# Editing a minibinder against a Streptomyces lysophospholipase

The target was an alpha-beta hydrolase superfamily lysophospholipase from Streptomyces, possibly just one domain of it. Its site combines a hydrophobic strand with neighbouring helices and loops.

Target sequence: MTSGTLTTHDGTRIAHRDHHPTGRPTTTFLLLHGLAGHQGEWGTLAAQLSADGHRVVTYDARGHGVSTRTPATTTREAHVQDAIALIADLDWPP

Starting minibinder, 63 residues: MNIVIIKYSPKRKRIYVYSTDGTYFEADKKPYKVKFSKKQLKKSKAPSKSLKDILEDAFALLD

Predicted complex (target, then binder):
């Protein structure tokens, strides 16, 4: 498991965790916590999925956890763009 | 590569599972009590969906 941050489209910093399984996964899970939550709530499921050979990515949504707590906006569109940027960033360098 | 989105809604107390291979299902589960099997992820026969479309559906539940 590796942790990092990604600065997204409006300067929001997104804290994330990337769980690499043994071997080469063909499936990547992205786990989205709900309102007032944080990525740590996924800990047990992320461990199970990683043990089953899947890549697992969790993150603290904008305004939550250790991500930027006062983002410029919290619209659905902003959340979608965060997730797209995270997935693209995690796929970029091997 | 197949991408699977799992969204938890605390208001609805459900998880929502979306896959780019067309799989979709819901379950009455809290995040820390969810268990998945590999067989659940292999049963899709639906047309695939783009990642953007899936994320828009998942975030329509901003709760």
């Amino acid at each position: 498991m590796t942790s990092g941050t990604l600065t997204t489209h409006d300067g929001t910093r997104i804290a994330h965790r990337d769980h690499h399984p043994t071997g080469r996964p063909t499936t990547t899970f992205l786990l989205l916590h709900g309102l007032a939550g944080h990525q740590g709530e996924w800990g047990t499921l992320a461990a199970q999925l990683s043990a089953d050979g899947h890549r697992v990515v969790t993150y603290d949504a904008r305004g939550h956890g250790v991500s930027t707590r006062t983002p410029a906006t919290t619209t659905r569109e902003a959340h979608v763009q965060d997730a797209i940027a995270l997935i693209a960033d995690l796929d970029w360098p091997p | 590569m197949n991408i699977v989105i799992i969204k938890y809604s605390p208001k609805r107390k459900r998880i929502y599972v979306y896959s780019t291979d067309g799989t979709y299902f819901e379950a009455d589960k809290k995040p820390y009590k969810v268990k998945f099997s590999k067989k659940q992820l292999k049963k899709s026969k639906a047309p695939s969906k783009s990642l953007k479309d899936i994320l828009e559906d998942a975030f329509a539940l901003l709760d």

The binder's first strand paired with the target's backbone at T26–G34. Its loops lay against target W42 and L45, and its helix ran along target R76–I87.

All structures and binding effects here were computed, not observed in experiments. Each variant was built on the best design so far, the incumbent, and compared with it. Edits always refer to the binder.

## 1. I3Q, K7R

In the binder's first strand, I3 grazed target T28 and I87, while K7 rested on target L32. The variant ranked far lower. Q3 now met target W92, R7 kept the L32 contact, and the binder's tail let go of target L35, R76 and H79. Glutamine may suit the strand less well than branched, hydrophobic isoleucine, though neither edit was tested alone.

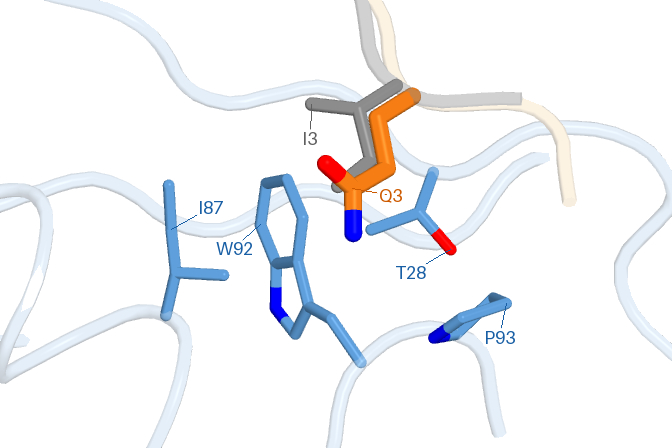
I3Q near target T28, I87 and W92, with the old side chain gray, the new one orange and target residues blue. Here and below, any dashes link polar atoms that lie close in one sampled model; the text counts only contacts that most of the models share.

## 2. I3Y, L51K, E56D, F59W

Alongside I3, three helix residues changed: L51 had touched target I87, E56 target V80, and F59 target L32, R76, H79 and V80. Predicted affinity was lower. Y3 reached target W92, K51 hydrogen-bonded to target P93's backbone, and D56 formed a salt bridge with R76, which W59 no longer touched. The polar gains perhaps could not offset poorer hydrophobic packing.

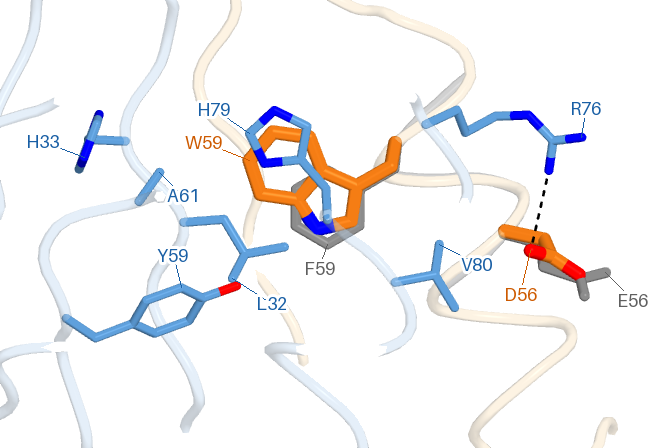
F59W and E56D beside target L32, R76, H79 and V80.

## 3. I6L, K7D, F36W, L51K

I6 sat against target F29, L31 and W42, and loop residue F36 against target L45. K7 and L51 covered target L32 and I87. By the model, this variant was far less likely to bind. It had no reliable placement, leaving no contacts to interpret, although aspartate is generally a poor strand former.

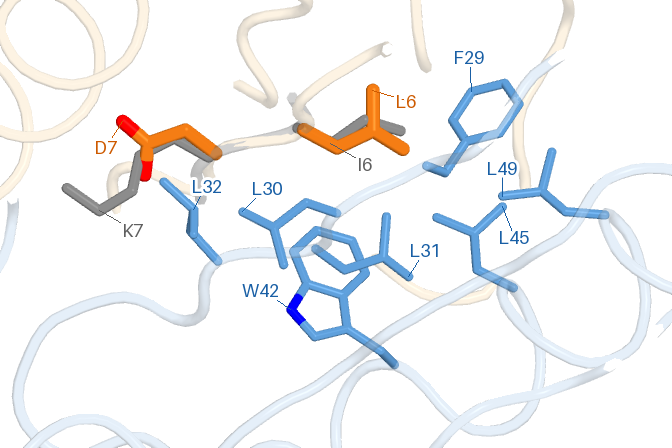
I6L and K7D with target F29, L31, L32 and W42.

## 4. I5F, I15E, K38S, F59I

I5 lay on target L30 and L32, and F59 also reached L32 from the helix. I15 and K38 had no lasting target contacts. Predicted binding was greatly reduced, and the complex could not be modelled with confidence. Phenylalanine may have crowded position 5, or E15 may have disturbed the binder's second strand.

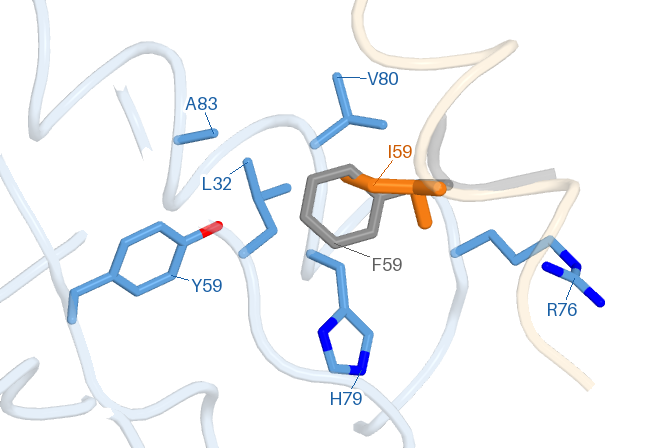
F59I among target L32, R76, H79 and V80.

## 5. V4I, F59L

V4 touched target F29 and paired with the backbone of target T28 and L30. F59 bridged the target's strand and helix. Predicted binding was essentially unchanged, so the starting design stayed. I4 added target T27, while L59 lost target R76 but kept L32, H79 and V80. An aromatic ring seemed optional here.

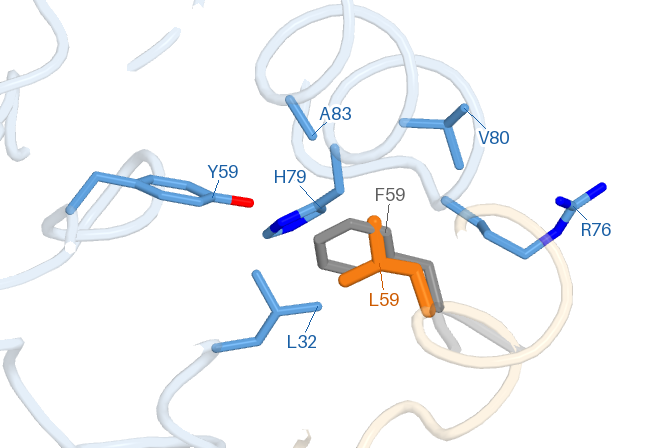
F59L facing target L32, R76, H79 and V80.

## 6. I5V, K52R

I5 covered target L30 and L32, and helix residue K52 leaned on target I84. Predicted affinity was higher, and this variant became the incumbent. V5 kept both leucine contacts. R52 held I84 and added a salt bridge to target E77, although binder E56 now also lay near that acid. The bridge is a plausible cause, but the smaller valine may have contributed.

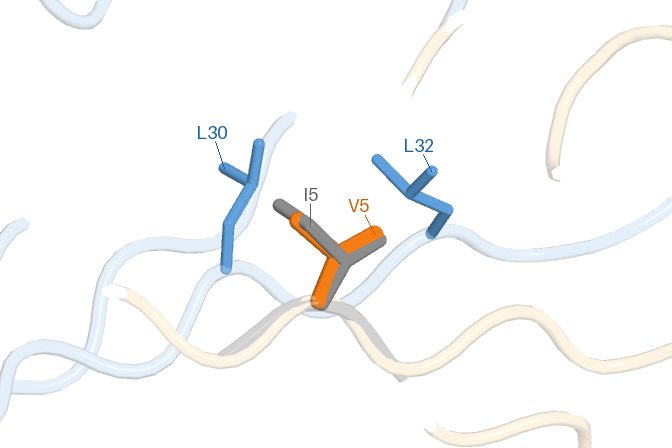
I5V against target L30 and L32.

## 7. P31E, Y32L, L51M, E56K

Binder P31 rested on target E41 and W42, and binder Y32 brushed E41 and T44. L51 touched target I87, while E56 touched target V80 near E77. The variant ranked lower. M51 kept I87 and binder L32 took over target L45 from binder V34, but E31 lost its hold and K56 made only glancing contact. Lost packing may have outweighed relief from charge repulsion.

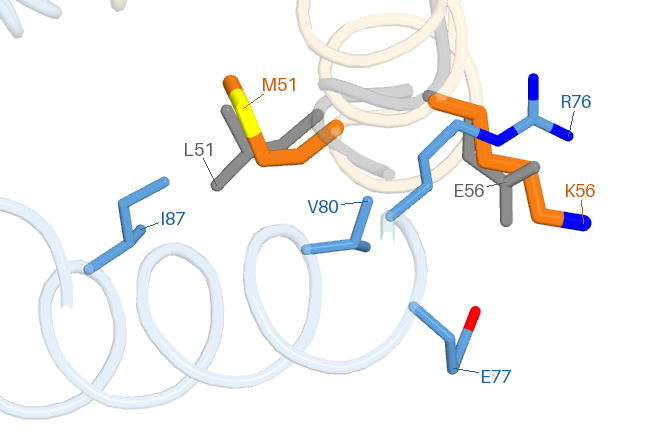
E56K and L51M near target R76, E77, V80 and I87.

## 8. V4E, Y8F, K35Y, F59M

V4 lay on target F29, and Y8 on target W42 while pairing with the backbone of target L32 and G34. Binder K35 skimmed target Q48, and F59 filled its patch around target V80. Predicted binding was reduced. M59 preserved that packing and Y35 grazed target L45, but F8 lost the G34 bond. E4 placed a charge against F29, a likely cost.

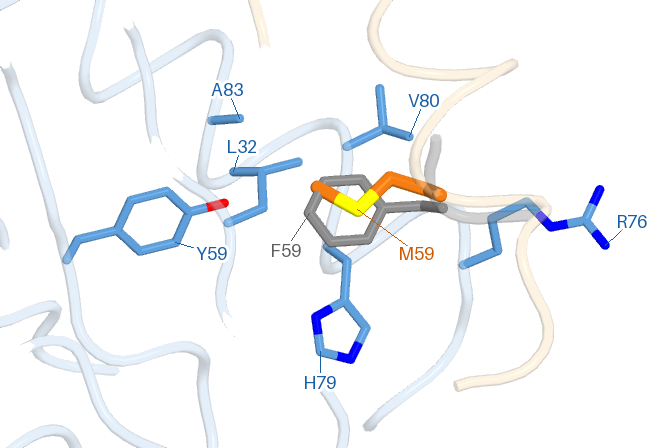
F59M surrounded by target L32, R76, H79 and V80.

## 9. K7L, L41M, E56P, L62Y

K7 touched target L32, binder L41 target F29, E56 target V80, and L62 target R76 and H79. The model rated this variant less likely to bind. The first three positions kept those partners, and Y62 reached target G34 and L35, but binder R52 lost its salt bridge. Proline, lacking a backbone NH, may have distorted the helix.

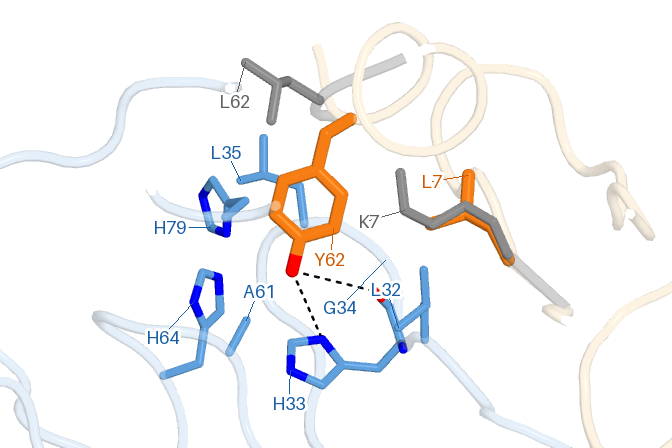
L62Y and K7L near target L32, G34, L35 and H79.

## 10. I3Q, P10H

I3 lightly touched target T28, I87 and W92, and loop residue P10 rested on target G34. Predicted affinity was much lower. The binder docked differently, with Q3 at target E41 and W42 and H10 at target P25–T28. New hydrogen bonds apparently did not replace the original strand pairing. Both I3Q variants had now fared very poorly, though each carried another edit.

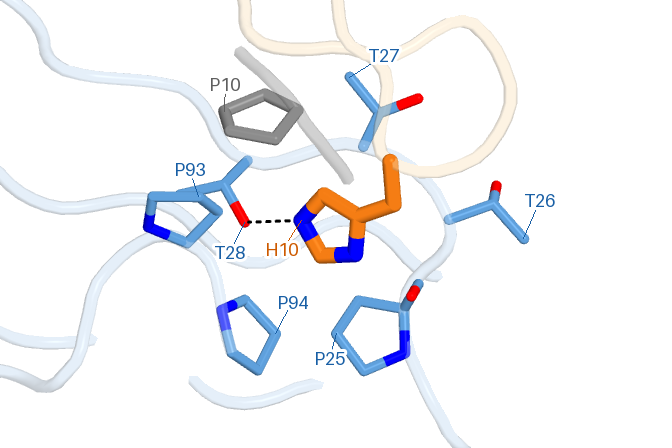
P10H near target P25, T26, T27 and T28, with the old binder laid onto the new pose.

## 11. V4I, R52Q

V4 sat on target F29, while R52 bridged to target E77 and covered I84. The variant ranked far lower. I4 again added target T27, but Q52 lost the bridge and only grazed target V80 and I84. Several binder loop contacts also disappeared. Since V4I had been tolerated in variant 5, losing arginine's charge and reach was the likelier cause.

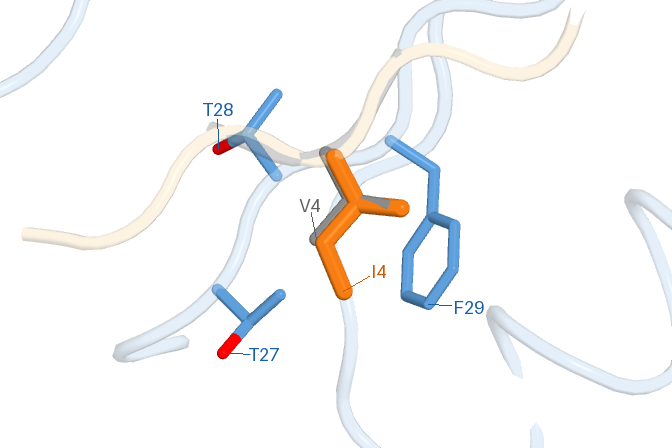
V4I beside target T27, T28 and F29.

## 12. I6F, L51V, L62S, D63W

I6 nestled against target F29, L31 and W42, and L51 against target I87. In the tail, L62 touched target R76 and H79, and D63 made a backbone bond with target L35. Predicted binding was reduced. F6 reached target L45, which binder V34 lost, and W63 spread over target H33–L35 and H79. V51 hardly reached I87, and S62 lost contact. The added rings may not have compensated for thinner packing elsewhere.

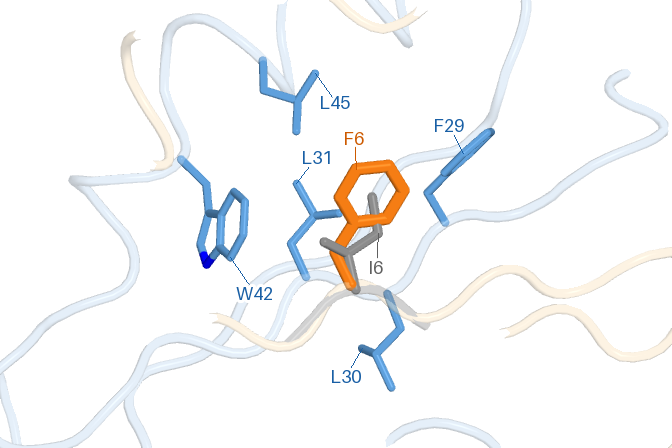
I6F among target F29, L31, W42 and L45.

## 13. F59L, L62P

F59 and L62 both touched target R76 and H79, with F59 also covering target L32 and V80. The variant ranked about level, and the incumbent stayed. L59 lost R76 and P62 had no stable partner, while binder A60 picked up R76 and D63 met target G34. The tail seemed able to rearrange at little cost.

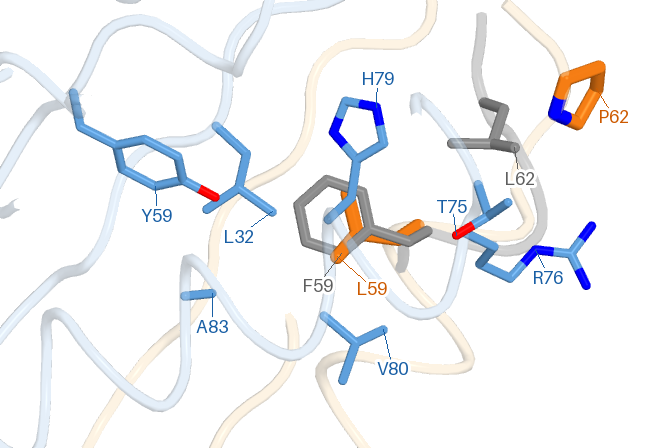
F59L and L62P near target L32, R76, H79 and V80.

## 14. E56R, F59A, A60V, L62A

E56, F59 and L62 together covered target R76, H79 and V80, while A60 just brushed R76. Predicted affinity was lower. R56 kept V80, V60 still grazed R76, and A62 lost contact. A59 touched only R76, giving up target L32, H79 and V80. Unlike leucine, alanine was probably too small for this patch.

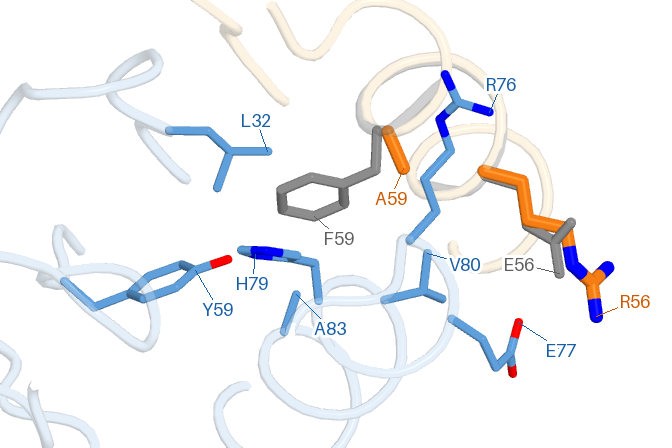
F59A and E56R with target L32, R76, E77, H79 and V80.

## 15. I6V, I15L, K35R, F36L

I6 contacted target F29, L31 and W42, and F36 now also lay on F29. I15 skimmed W42, and binder K35 skimmed target Q48. Predicted binding was about the same, so nothing was carried forward. V6 kept its partners and L15 settled onto W42, while R35 lost contact and L36 only grazed F29. Small gains and losses may have cancelled.

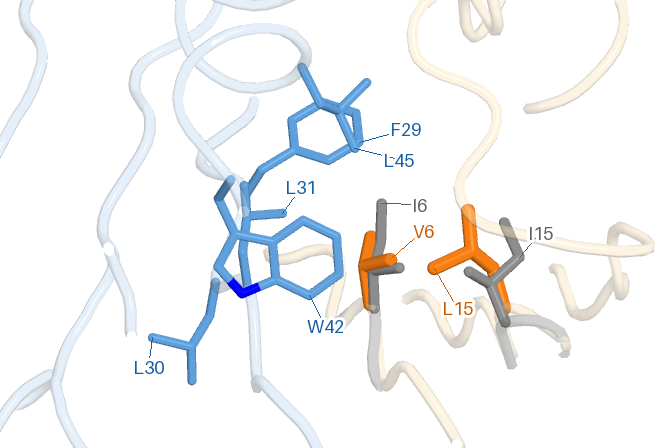
I6V and I15L around target F29, L31 and W42.

## 16. N2K, V4I, F36L, D63N

N2 paired with the backbone of target T26 and T28, and D63 with that of target L35. V4 and F36 both touched target F29. Predicted binding was improved, making this the new incumbent. K2 and I4 kept the strand pairing, and both packed against target T27. L36 grazed F29, N63 let go, and binder P10 gained L35. Better coverage of T27 may have helped, although I4 had reached it before without a net gain.

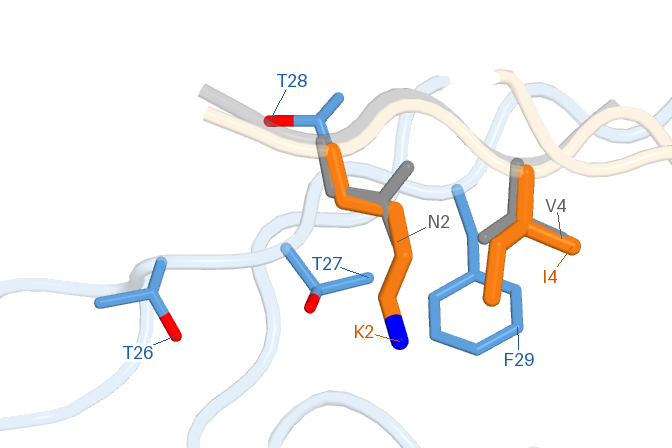
V4I and N2K along target T26, T27, T28 and F29.

## 17. L55Y, A60V

In the binder's helix, L55 covered target V80, A83 and I84, while A60 skimmed target R76. The variant ranked lower. Y55 added target L30 and V60 sat more firmly on R76, so the contacts alone do not explain the drop. Tyrosine's hydroxyl may be costly to bury, and valine favors helices less than alanine does.

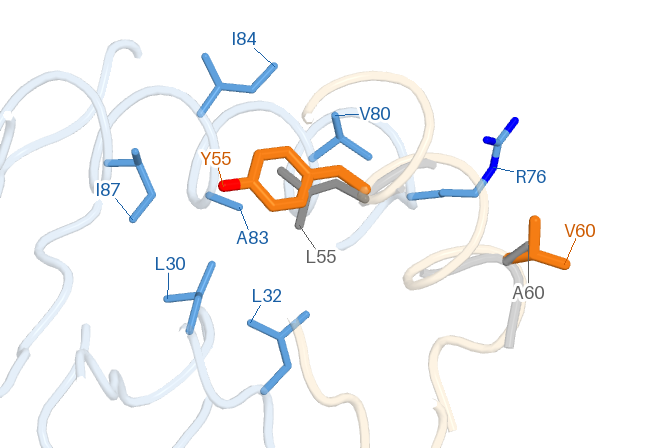
L55Y and A60V near target L30, R76, V80, A83 and I84.

## The best design

Variant 16 was best overall, combining I5V and K52R with N2K, V4I, F36L and D63N. It ranked far higher than the start, and its interface was confidently predicted.

Final sequence: MKIIVIKYSPKRKRIYVYSTDGTYFEADKKPYKVKLSKKQLKKSKAPSKSLRDILEDAFALLN

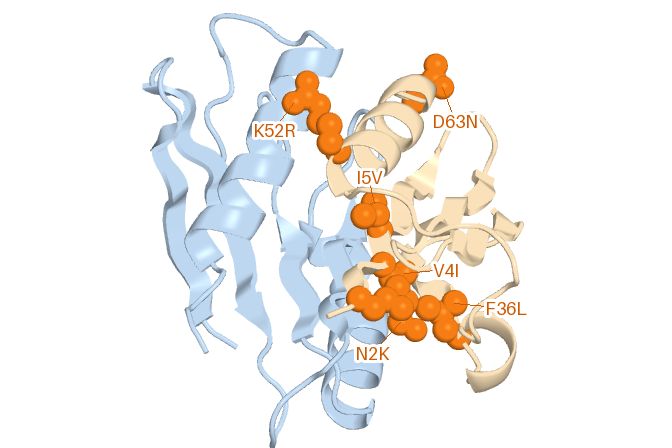
The whole final complex, with the target pale blue, the binder pale orange and side chains that differ from the start as orange spheres.

## What this target wants

The predictions favor a binder strand, positions 2–8, paired with the backbone of target T26–L32. Valine or isoleucine suited positions 4–6, facing target F29–L32 and W42. Binder Y8 and P31 covered W42, while binder V34 and L41 covered target L45 and F29.

On the binder's helix, they favor leucine at 51 and 55 against target V80–I87, and phenylalanine or leucine at 59 against target L32, H79 and V80. Arginine at 52 paired with target E77 while covering I84. The tail appeared more forgiving.

Because edits came in groups, the warnings are tentative. The predictions argue against glutamine at binder positions 3 or 52, acids or added bulky rings in the pairing strand, proline within the helix, and small side chains at 51 or 59.